Designing an antibody Fv against the iron donor protein CyaY

This site on CyaY, from Alphaproteobacteria, is crowded with carboxylates, spread over a helix, a strand and a loop, with a few lysines and small hydrophobic patches among them. A binder covering it must compensate for the water those charges lose. All structures and outcomes here are computed, and none is measured.

Target sequence: MNNFKEAANKTLNQIFDMVEKNYEFLEVDFEDENLKIEKDEKVFIVSVHNPTSQIWLSSPISGAHHFELINNTNDWIGTRDKNLNLIKVLEMELGSLK

Starting Fv: VH: QVQLQESGGGLVQPRGSLKLSCAASGFDFGDYDMNWVRQAPGKGLEWVARILEARAGGATYYADSVRDRFTISRDDSQSMLYLQMNNLKTEDTGIYYCVRKKFSSPVHYWGQGTTLTVSS VL: DIQLTQSPSSLAVSAGEKVTMNCKSSQNLSFSAKGRNNLAWYRQKPGQSPKLLIYWGSTRESGVPDRFTGSGSGTDFTLTISSVQAEDLAVYYCKQSLSPSTFGGGTKLEIK

Predicted complex (target, then binder):
């Protein structure tokens, strides 16, 4: 779906910008629908999973999460825990590394 | 020195199968994403597949042209990258490069390539 | 998939001349608030593996001479060689990695 892919890429771009702007002590890389954020031996991976139309997060802190887009919004909500929001999880966990 | 050496290419009939290998040395293989990129005779480059580093759980990604026919895999203990190619087509003919991605930059280190020919 | 169209397909120039080649993307490649674009340029000399020249649209890779300049944004990108040298004989490819990676068809540069 063009809307999913456009929204997912926009979200990964926003995360890249957030890290570069607010977390300059972290290394960040974005390639092939995969965004990596690294400090020392800890690596976060944010990736687009096209078969399920989801964004997947691999966190060295909280483990694996799958997020789905809510009704063509920028809100990515956990598929297993609806209280989880992708951006909020990242802000909390990356903030804890300061 | 970083070295990437592909092997396993050859002549195969359409709908056949072949497995490519890439032996890596000179770096800590498990810490890097690895890729296959191919080049048809007299044509441009085409990314084929990627497998992420061990810390990322080894997630795999494929070009649409090879999805469900090719399987990328790795053995970090032996520093080996593999590409299992099934249901081969004549358009799969080309040179296959093993490529290591440099963190925070595009694909950087390339092997010399191994040639696959799919012909009846 | 994102399509990259390179032009011209080939060209021939004399050493010392300025060369311009283009890459057009089917989709916007802009990303990052810092104005980066997900587009790279590679050089493949005869019989050799490709070598990265430019990434993020305009950033030169280490060791690449400053005669190579990447410019453009969004969907239209240009590689410029300000004074072509004999060793620049090659095919030049653009590549995007915003979606699953794709390459342009290449521009072959010949030196008269």
């Amino acid at each position: 779906m063009n809307n999913f892919k456009e929204a997912a890429n926009k979200t990964l771009n926003q995360i890249f910008d957030m890290v570069e702007k607010n977390y300059e002590f972290l290394e960040v890389d974005f390639e092939d629908e995969n965004l990596k954020i690294e400090k020392d031996e800890k690596v976060f991976i944010v990736s687009v999973h096209n078969p399920t139309s989801q964004i997947w997060l691999s966190s060295p802190i909280s483990g694996a999460h799958h997020f789905e887009l809510i009704n063509n919004t920028n809100d990515w909500i956990g598929t297993r825990d609806k209280n989880l929001n992708l951006i909020k999880v990242l802000e909390m966990e990356l903030g804890s590394l300061k | 020195q970083v070295q990437l050496q592909e092997s396993g290419g050859g002549l195969v009939q359409p709908r056949g199968s072949l497995k490519l290998s890439c032996a890596a040395s000179g770096f800590d293989f498990g810490d890097y994403d690895m890729n296959w990129v191919r080049q048809a005779p007299g044509k441009g480059l085409e990314w084929v597949a990627r497998i992420l580093e061990a810390r990322a759980g080894g997630a795999t990604y494929y070009a649409d042209s090879v999805r469900d026919r090719f399987t990328i895999s790795r053995d970090d203990s032996q520093s080996m990258l593999y590409l299992q190619m099934n249901n081969l087509k004549t358009e799969d003919t080309g040179i296959y490069y093993c490529v290591r991605k440099k963190f925070s930059s595009p694909v950087h280190y390339w092997g010399q390539g191994t040639t696959l020919t799919v012909s009846s | 998939d994102i399509q990259l169209t390179q032009s011209p397909s080939s060209l021939a120039v004399s050493a010392g001349e300025k060369v311009t080649m283009n890459c057009k993307s089917s989709q916007n490649l802009s990303f990052s608030a810092k104005g980066r674009n997900n587009l790279a340029w590679y050089r493949q000399k005869p019989g050799q593996s490709p070598k990265l020249l430019i990434y993020w649209g305009s950033t030169r890779e280490s060791g690449v001479p400053d005669r190579f300049t990447g410019s453009g944004s969004g969907t239209d990108f240009t590689l410029t060689i300000s004074s072509v040298q004999a060793e620049d004989l090659a095919v030049y490819y653009c590549k995007q990695s915003l979606s699953p990676s794709t390459f342009g068809g290449g521009t072959k540069l010949e030196i008269k």

Binder residues carry H: or L: for the heavy or light chain, target residues have no prefix, and numbering is sequential along each chain. Each step mutates the current lead, initially the starting Fv, and is compared with it.

1. Predicted binding under H:Arg50Asn/H:Arg55Pro/H:Lys101Arg is impaired. H:Asn50 loses the arginine's salt bridge and hydrogen bond to Asp32, and H:Pro55 only grazes Val43. H:Arg101 keeps the bridges to Asp29 and Glu31 but brings its charge near Lys36. Any of these could contribute, and none is kept.

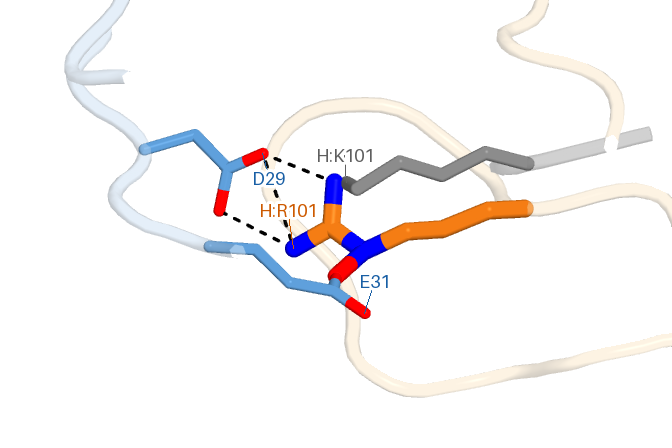
H:Lys101Arg, with the old side chain gray, the new one orange, and target Asp29 and Glu31 blue. Each close-up shows one of several predicted models, with close polar atoms joined by dashes; the discussion ignores those that don't recur across predictions.

2. H:Glu53Leu/H:Phe103Leu/H:Val107Gly yields a binder expected to grip less firmly. H:Leu53 cannot replace the salt bridge to Lys36, and H:Leu103 reaches Lys36 and Glu38 but no longer Asp29. Position H:107 has no stable contact either way, so lost charge pairing and coverage are likelier causes. The lead stands.

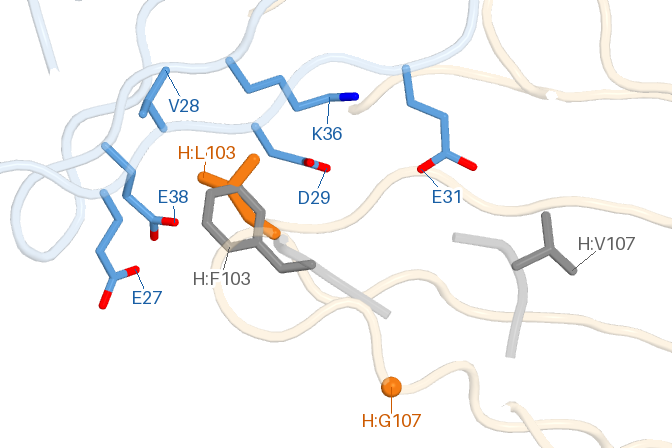
H:Phe103Leu/H:Val107Gly with target Asp29, Glu31, Lys36 and Glu38.

3. In the model, H:Arg50Ser/H:Phe103Leu/L:Ser32Ile makes the binder less sticky and is dropped. H:Ser50 releases Asp32, and H:Leu103 again misses Asp29. L:Ile32 gives up Phe16 and Glu20 to lie against Asp17, bonding to it through the backbone. New hydrogen bonds elsewhere, to Glu33 and Asn34, apparently fail to compensate.

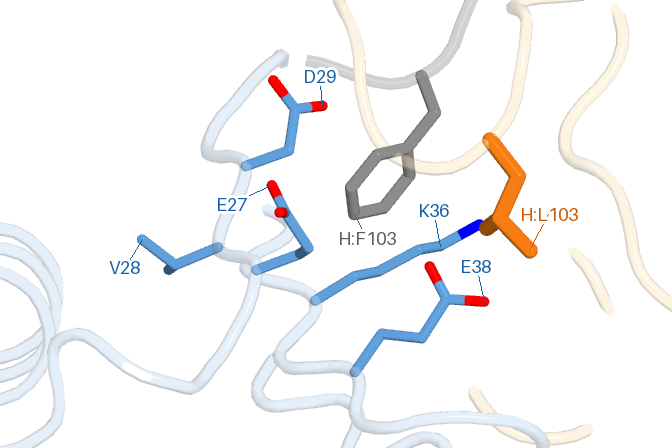
H:Phe103Leu with target Asp29, Lys36 and Glu38.

4. The H:Ala56Ile/L:Ser32Ala/L:Ser97Ala combination is roughly neutral for predicted affinity. H:Ile56 extends from Ile45 to Val43, while L:Ala32 trades Phe16 and Glu20 for a backbone bond to Asp17. L:Ala97 still bonds to Asp32, since that link joins two backbones and needs no hydroxyl. The lead is unchanged.

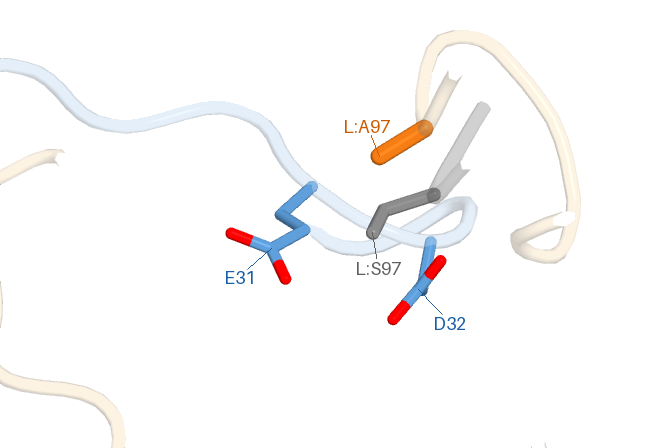
L:Ser97Ala with target Glu31 and Asp32.

5. Introduced into the current lead, H:Lys101Arg/H:Phe103Leu/L:Ser99Gly produces a loss in computed binding. H:Arg101 retains both salt bridges and L:Gly99 stays peripheral, but H:Leu103 now rests only on Lys36. A branched side chain probably covers these strands less well than a flat ring, though the mutation is not isolated. Nothing carries forward.

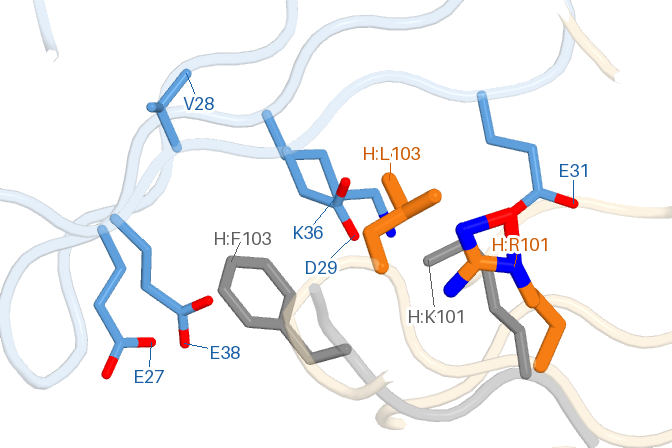
H:Phe103Leu/H:Lys101Arg with target Asp29, Glu31, Lys36 and Glu38.

6. Modelled binding under H:Asp28Thr/H:Glu53Asp/H:Ser104Gly is essentially preserved. The shorter H:Asp53 still pairs with Lys36, and position H:28 makes no lasting contact. H:Gly104 adds a backbone hydrogen bond to Asp29, which the serine only brushed, while L:Ala33 loses its packing against Asp17. The starting Fv remains the lead.

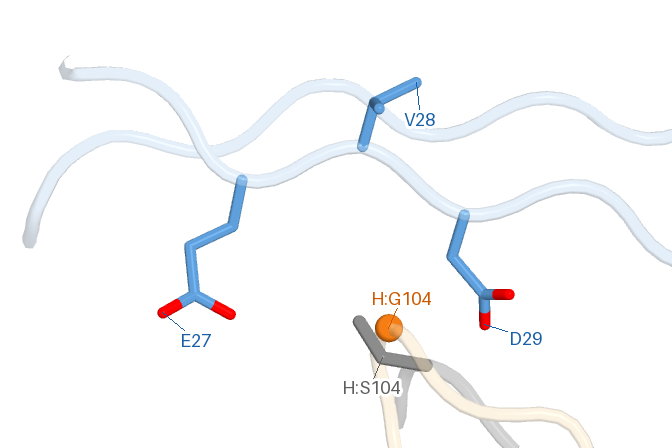
H:Ser104Gly with target Glu27, Val28 and Asp29.

7. H:Tyr32Phe/H:Arg55Lys/H:Lys101Thr gives a binder predicted to hold far less firmly, and it is discarded. The complex cannot be placed reliably, so only the old contacts can be read. H:Tyr32 had no persistent partner, H:Arg55 lay against Val43, and H:Lys101 bridged Asp29 and Glu31, which a neutral threonine cannot do.

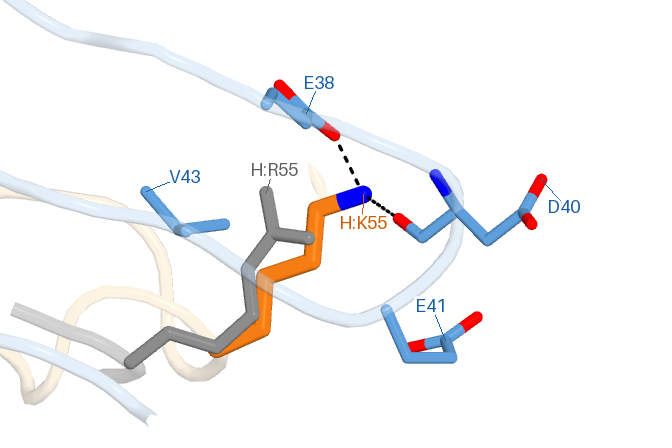
H:Arg55Lys with target Glu38, Asp40, Glu41 and Val43.

8. H:Lys101Ser/L:Ala33Gly/L:Leu98Tyr leaves the modelled binder far less sticky, again without a trustworthy pose. L:Ala33 had contacted Asp17, and L:Leu98 had only skimmed the surface around Asn13. The feature shared with step 7 is the loss of positive charge at H:101. The lead stays.

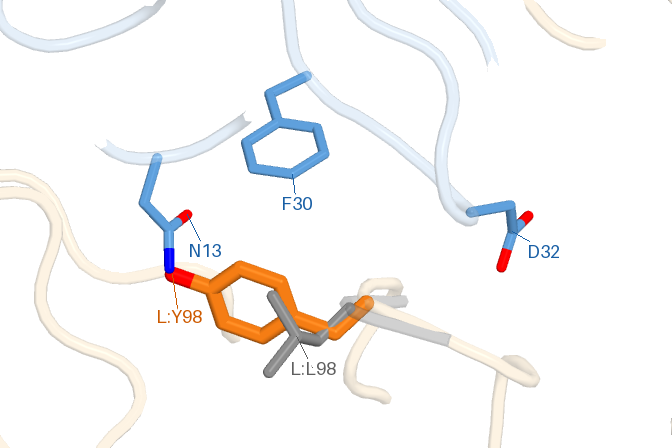
L:Leu98Tyr with target Asn13, Phe30 and Asp32.

9. The H:Lys101Thr/H:Ser104Gly/L:Ser32Glu combination sharply reduces predicted affinity and is set aside. No dependable pose shows how L:Glu32 sits where serine bonded to Glu20, and H:Gly104 was tolerated in step 6. Every neutral replacement of H:Lys101 has accompanied a collapse, suggesting that Asp29 and Glu31 need its countercharge.

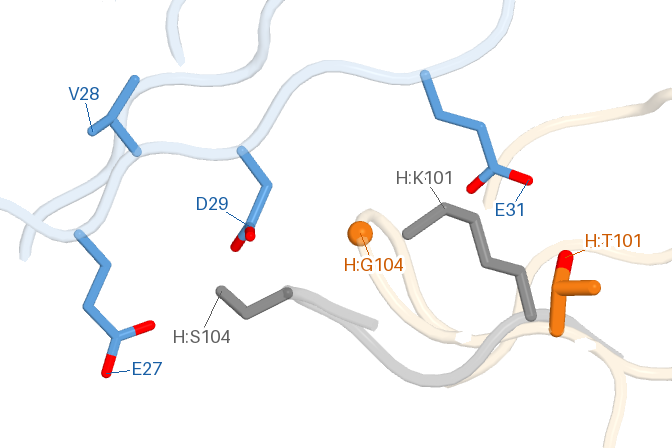
H:Ser104Gly/H:Lys101Thr with target Glu27, Val28, Asp29 and Glu31.

10. Added to the current lead, H:Ser104Gly/H:Ser105Arg/L:Ser32Glu produces a gain in predicted binding, and all three carry forward. H:Gly104 bonds through its backbone to Asp29. H:Arg105, like the serine, makes only glancing contact but may offer favorable charge near Asp29 and Glu31. L:Glu32 leaves Phe16 and Glu20 for a salt bridge to Lys21 and a backbone bond to Asp17, despite that aspartate's like charge. Two of these mutations appeared in step 9, further implicating H:Lys101Thr there.

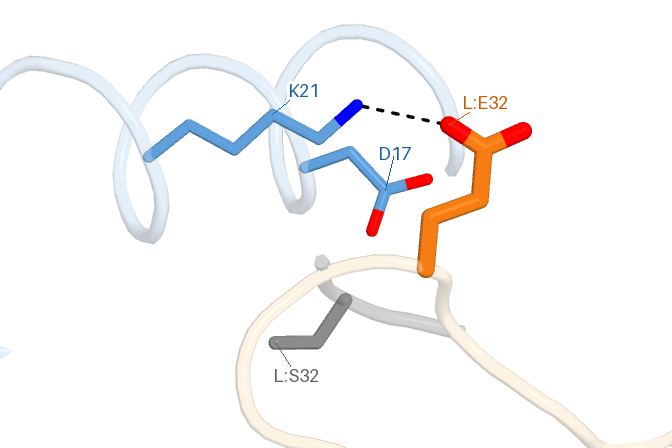
L:Ser32Glu with target Asp17 and Lys21, the old binder laid onto the new pose.

11. Computed binding under L:Ala33Gly/L:Leu98Tyr/L:Ser99Gly is improved, making this the current lead. L:Tyr98 lies against Asn13 and hydrogen bonds to it, where leucine scarcely reached. L:Gly33 swaps contact with Glu20 and Lys21 for a backbone bond to Asp17, and L:Gly99 remains marginal. The glycines may help the loops settle, since L:Lys34 and L:Asn38 gain hydrogen bonds to Glu20 and Phe30, respectively.

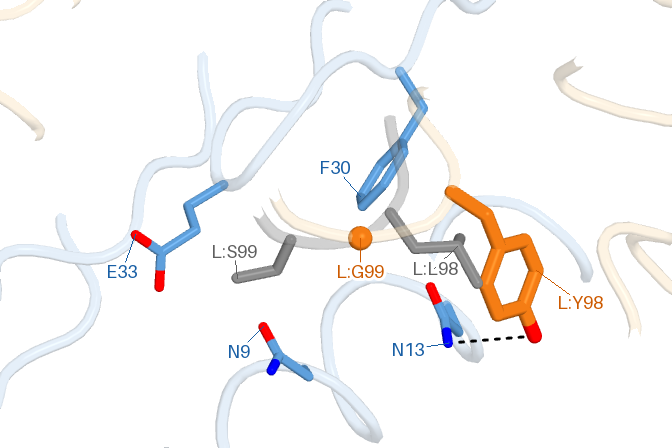
L:Leu98Tyr/L:Ser99Gly with target Asn9, Asn13, Phe30 and Glu33.

12. H:Pro106Ile/L:Gly33Ser/L:Ser97Met yields a much weaker predicted grip and is rejected. L:Ser33 still bonds to Asp17, and H:Ile106 loses only a faint touch on Glu31. L:Met97 stays against Glu31 but loses the backbone bond to Asp32. Its bulk, or the missing proline, may shift the pose, as H:Arg55 and H:Tyr61 also lose their bonds to Ser58 and Val48.

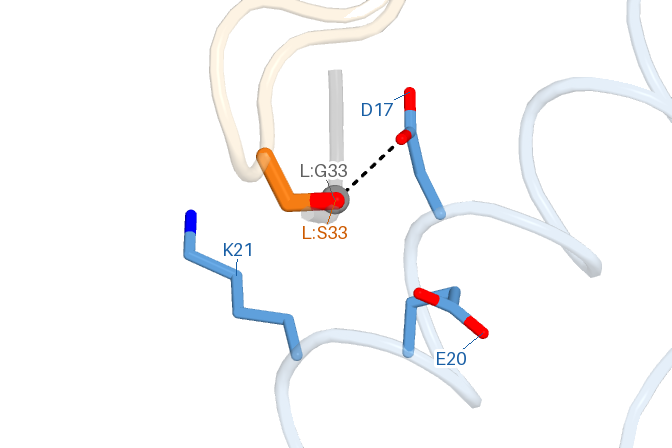
L:Gly33Ser with target Asp17, Glu20 and Lys21.

13. In the prediction, H:Phe103His/H:Val107Asn/L:Gly33Thr renders the binder less sticky. H:His103 hydrogen bonds to Glu27 but surrenders the phenyl ring's contacts with Val28, Asp29 and Lys36. L:Thr33 loses the backbone bond to Asp17, and H:Asn107 stays at the fringe. The new polar bond seems a poor exchange, and the lead holds.

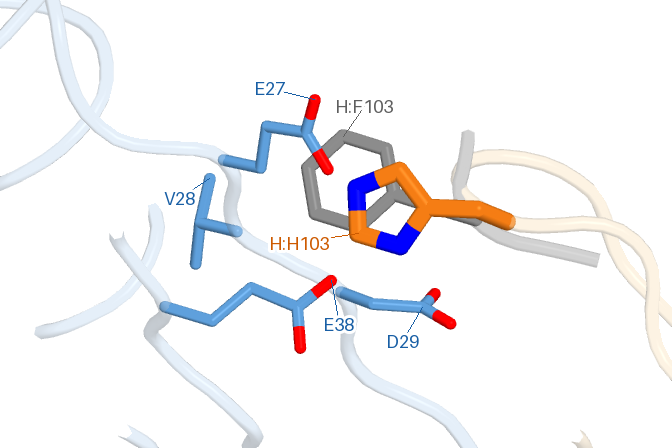
H:Phe103His with target Glu27, Val28, Asp29 and Glu38, the old binder laid onto the new pose.

14. The H:Val107Asn/L:Ser97Gly/L:Tyr98Trp combination is about neutral for computed affinity and is not adopted. L:Trp98 covers Asn13 without the hydrogen bond, L:Gly97 loosens from Glu31 and Asp32, and H:Asn107 finds no partner. The contacts do not explain this tolerance, which cautions against blaming step 12 on the Asp32 bond alone.

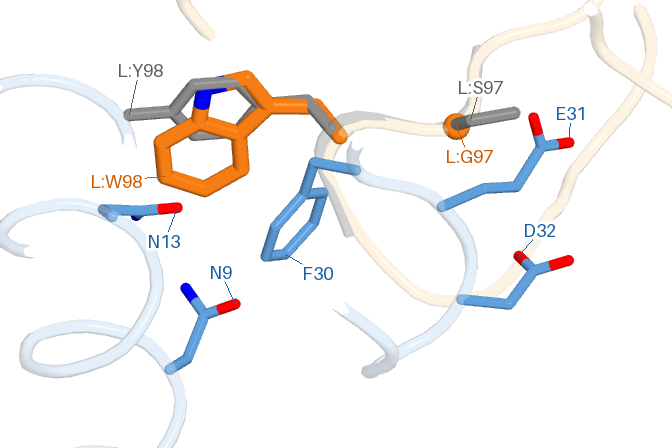
L:Tyr98Trp/L:Ser97Gly with target Asn13, Phe30, Glu31 and Asp32.

15. Placed in the current lead, H:Leu52Tyr/L:Phe31His/L:Lys34Arg brings a loss in modelled binding. H:Tyr52 adds a hydrogen bond to Asn34 and L:His31 one to Asn13. The histidine, however, covers less of the helix and is probably a poorer partner for hydrophobic Phe16 and Phe30, while L:Arg34 loses the backbone bond to Glu20. None is retained.

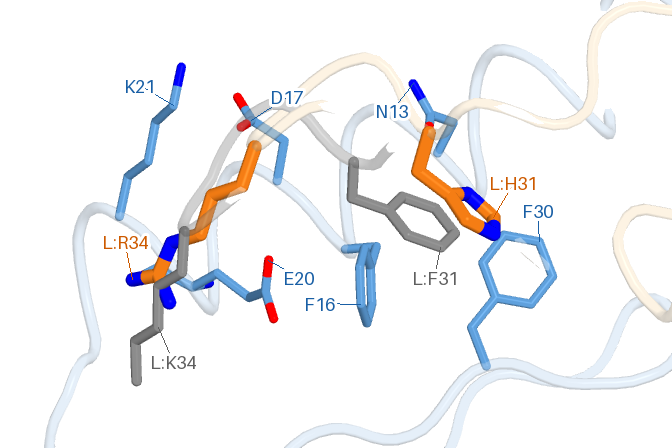
L:Phe31His/L:Lys34Arg with target Asn13, Phe16, Glu20 and Phe30.

16. Predicted binding under H:Arg55His/H:Pro106Phe/L:Glu32Arg is severely impaired. H:His55 leaves Val43 and Ser58 for Ile45, and H:Phe106 meets Asp29. L:Arg32 removes the like-charge pairing with Asp17 but forms no salt bridge, and hydrogen bonds from L:32, L:33, L:34 and L:98 to the helix disappear. Losing that network plausibly outweighs any benefit of the charge. The lead is unchanged.

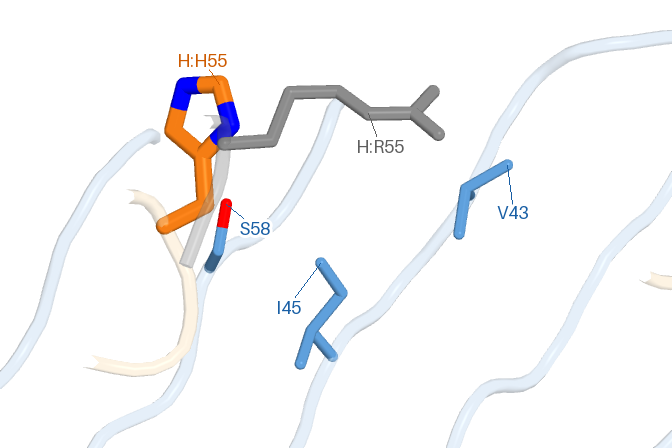
H:Arg55His with target Val43, Ile45 and Ser58.

17. H:Phe103Tyr/H:Arg105Tyr/L:Lys34Arg yields a binder expected to grip far less firmly, and it is dropped. H:Tyr103 loses Glu27 and Val28, H:Tyr105 removes a positive charge near Asp29, and L:Arg34 lets go of Glu20. The backbone bond from L:Ser97 to Asp32 also breaks, so the damage may have several sources.

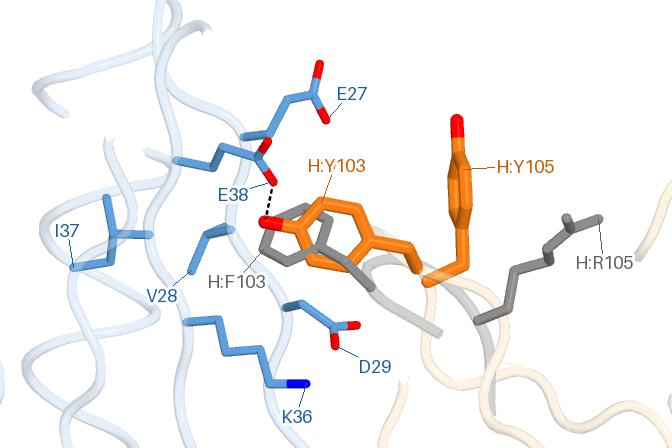
H:Phe103Tyr/H:Arg105Tyr with target Glu27, Val28, Asp29, Lys36 and Glu38.

The best design comes from step 11 and combines H:Ser104Gly/H:Ser105Arg with L:Ser32Glu/L:Ala33Gly/L:Leu98Tyr/L:Ser99Gly. Its predicted binding is far better than the starting Fv's, with moderate confidence in the modelled interface.

Final Fv: VH: QVQLQESGGGLVQPRGSLKLSCAASGFDFGDYDMNWVRQAPGKGLEWVARILEARAGGATYYADSVRDRFTISRDDSQSMLYLQMNNLKTEDTGIYYCVRKKFGRPVHYWGQGTTLTVSS VL: DIQLTQSPSSLAVSAGEKVTMNCKSSQNLSFEGKGRNNLAWYRQKPGQSPKLLIYWGSTRESGVPDRFTGSGSGTDFTLTISSVQAEDLAVYYCKQSYGPSTFGGGTKLEIK

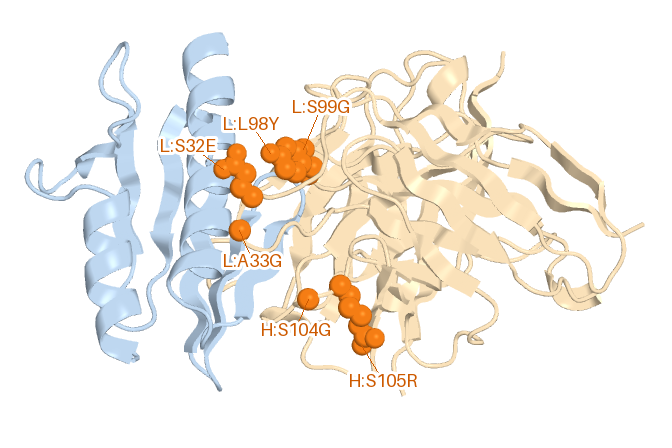
The final complex, with the target pale blue, the binder pale orange and the side chains that differ from the start as orange spheres.

The predictions favor positive charge placed precisely against Asp29, Glu31 and Asp32, chiefly from H:Lys101, supported by H:Arg50 and L:Lys95. They also favor acids at H:33 and H:53 facing Lys36, phenylalanine at H:103 across the strands, and phenylalanine at L:31 against Phe16 and Phe30. Glycines at H:104 and L:33 suit backbone bonding to Asp29 and Asp17, a large aromatic at L:98 suits Asn13, and L:97 tolerates small side chains.

Because mutations always came in groups, these preferences are inferences. The predictions disfavor neutralizing H:101 or H:50, replacing either phenylalanine, putting bulk at L:97, and adding positive charge at the cost of the light chain's hydrogen bonds to the helix.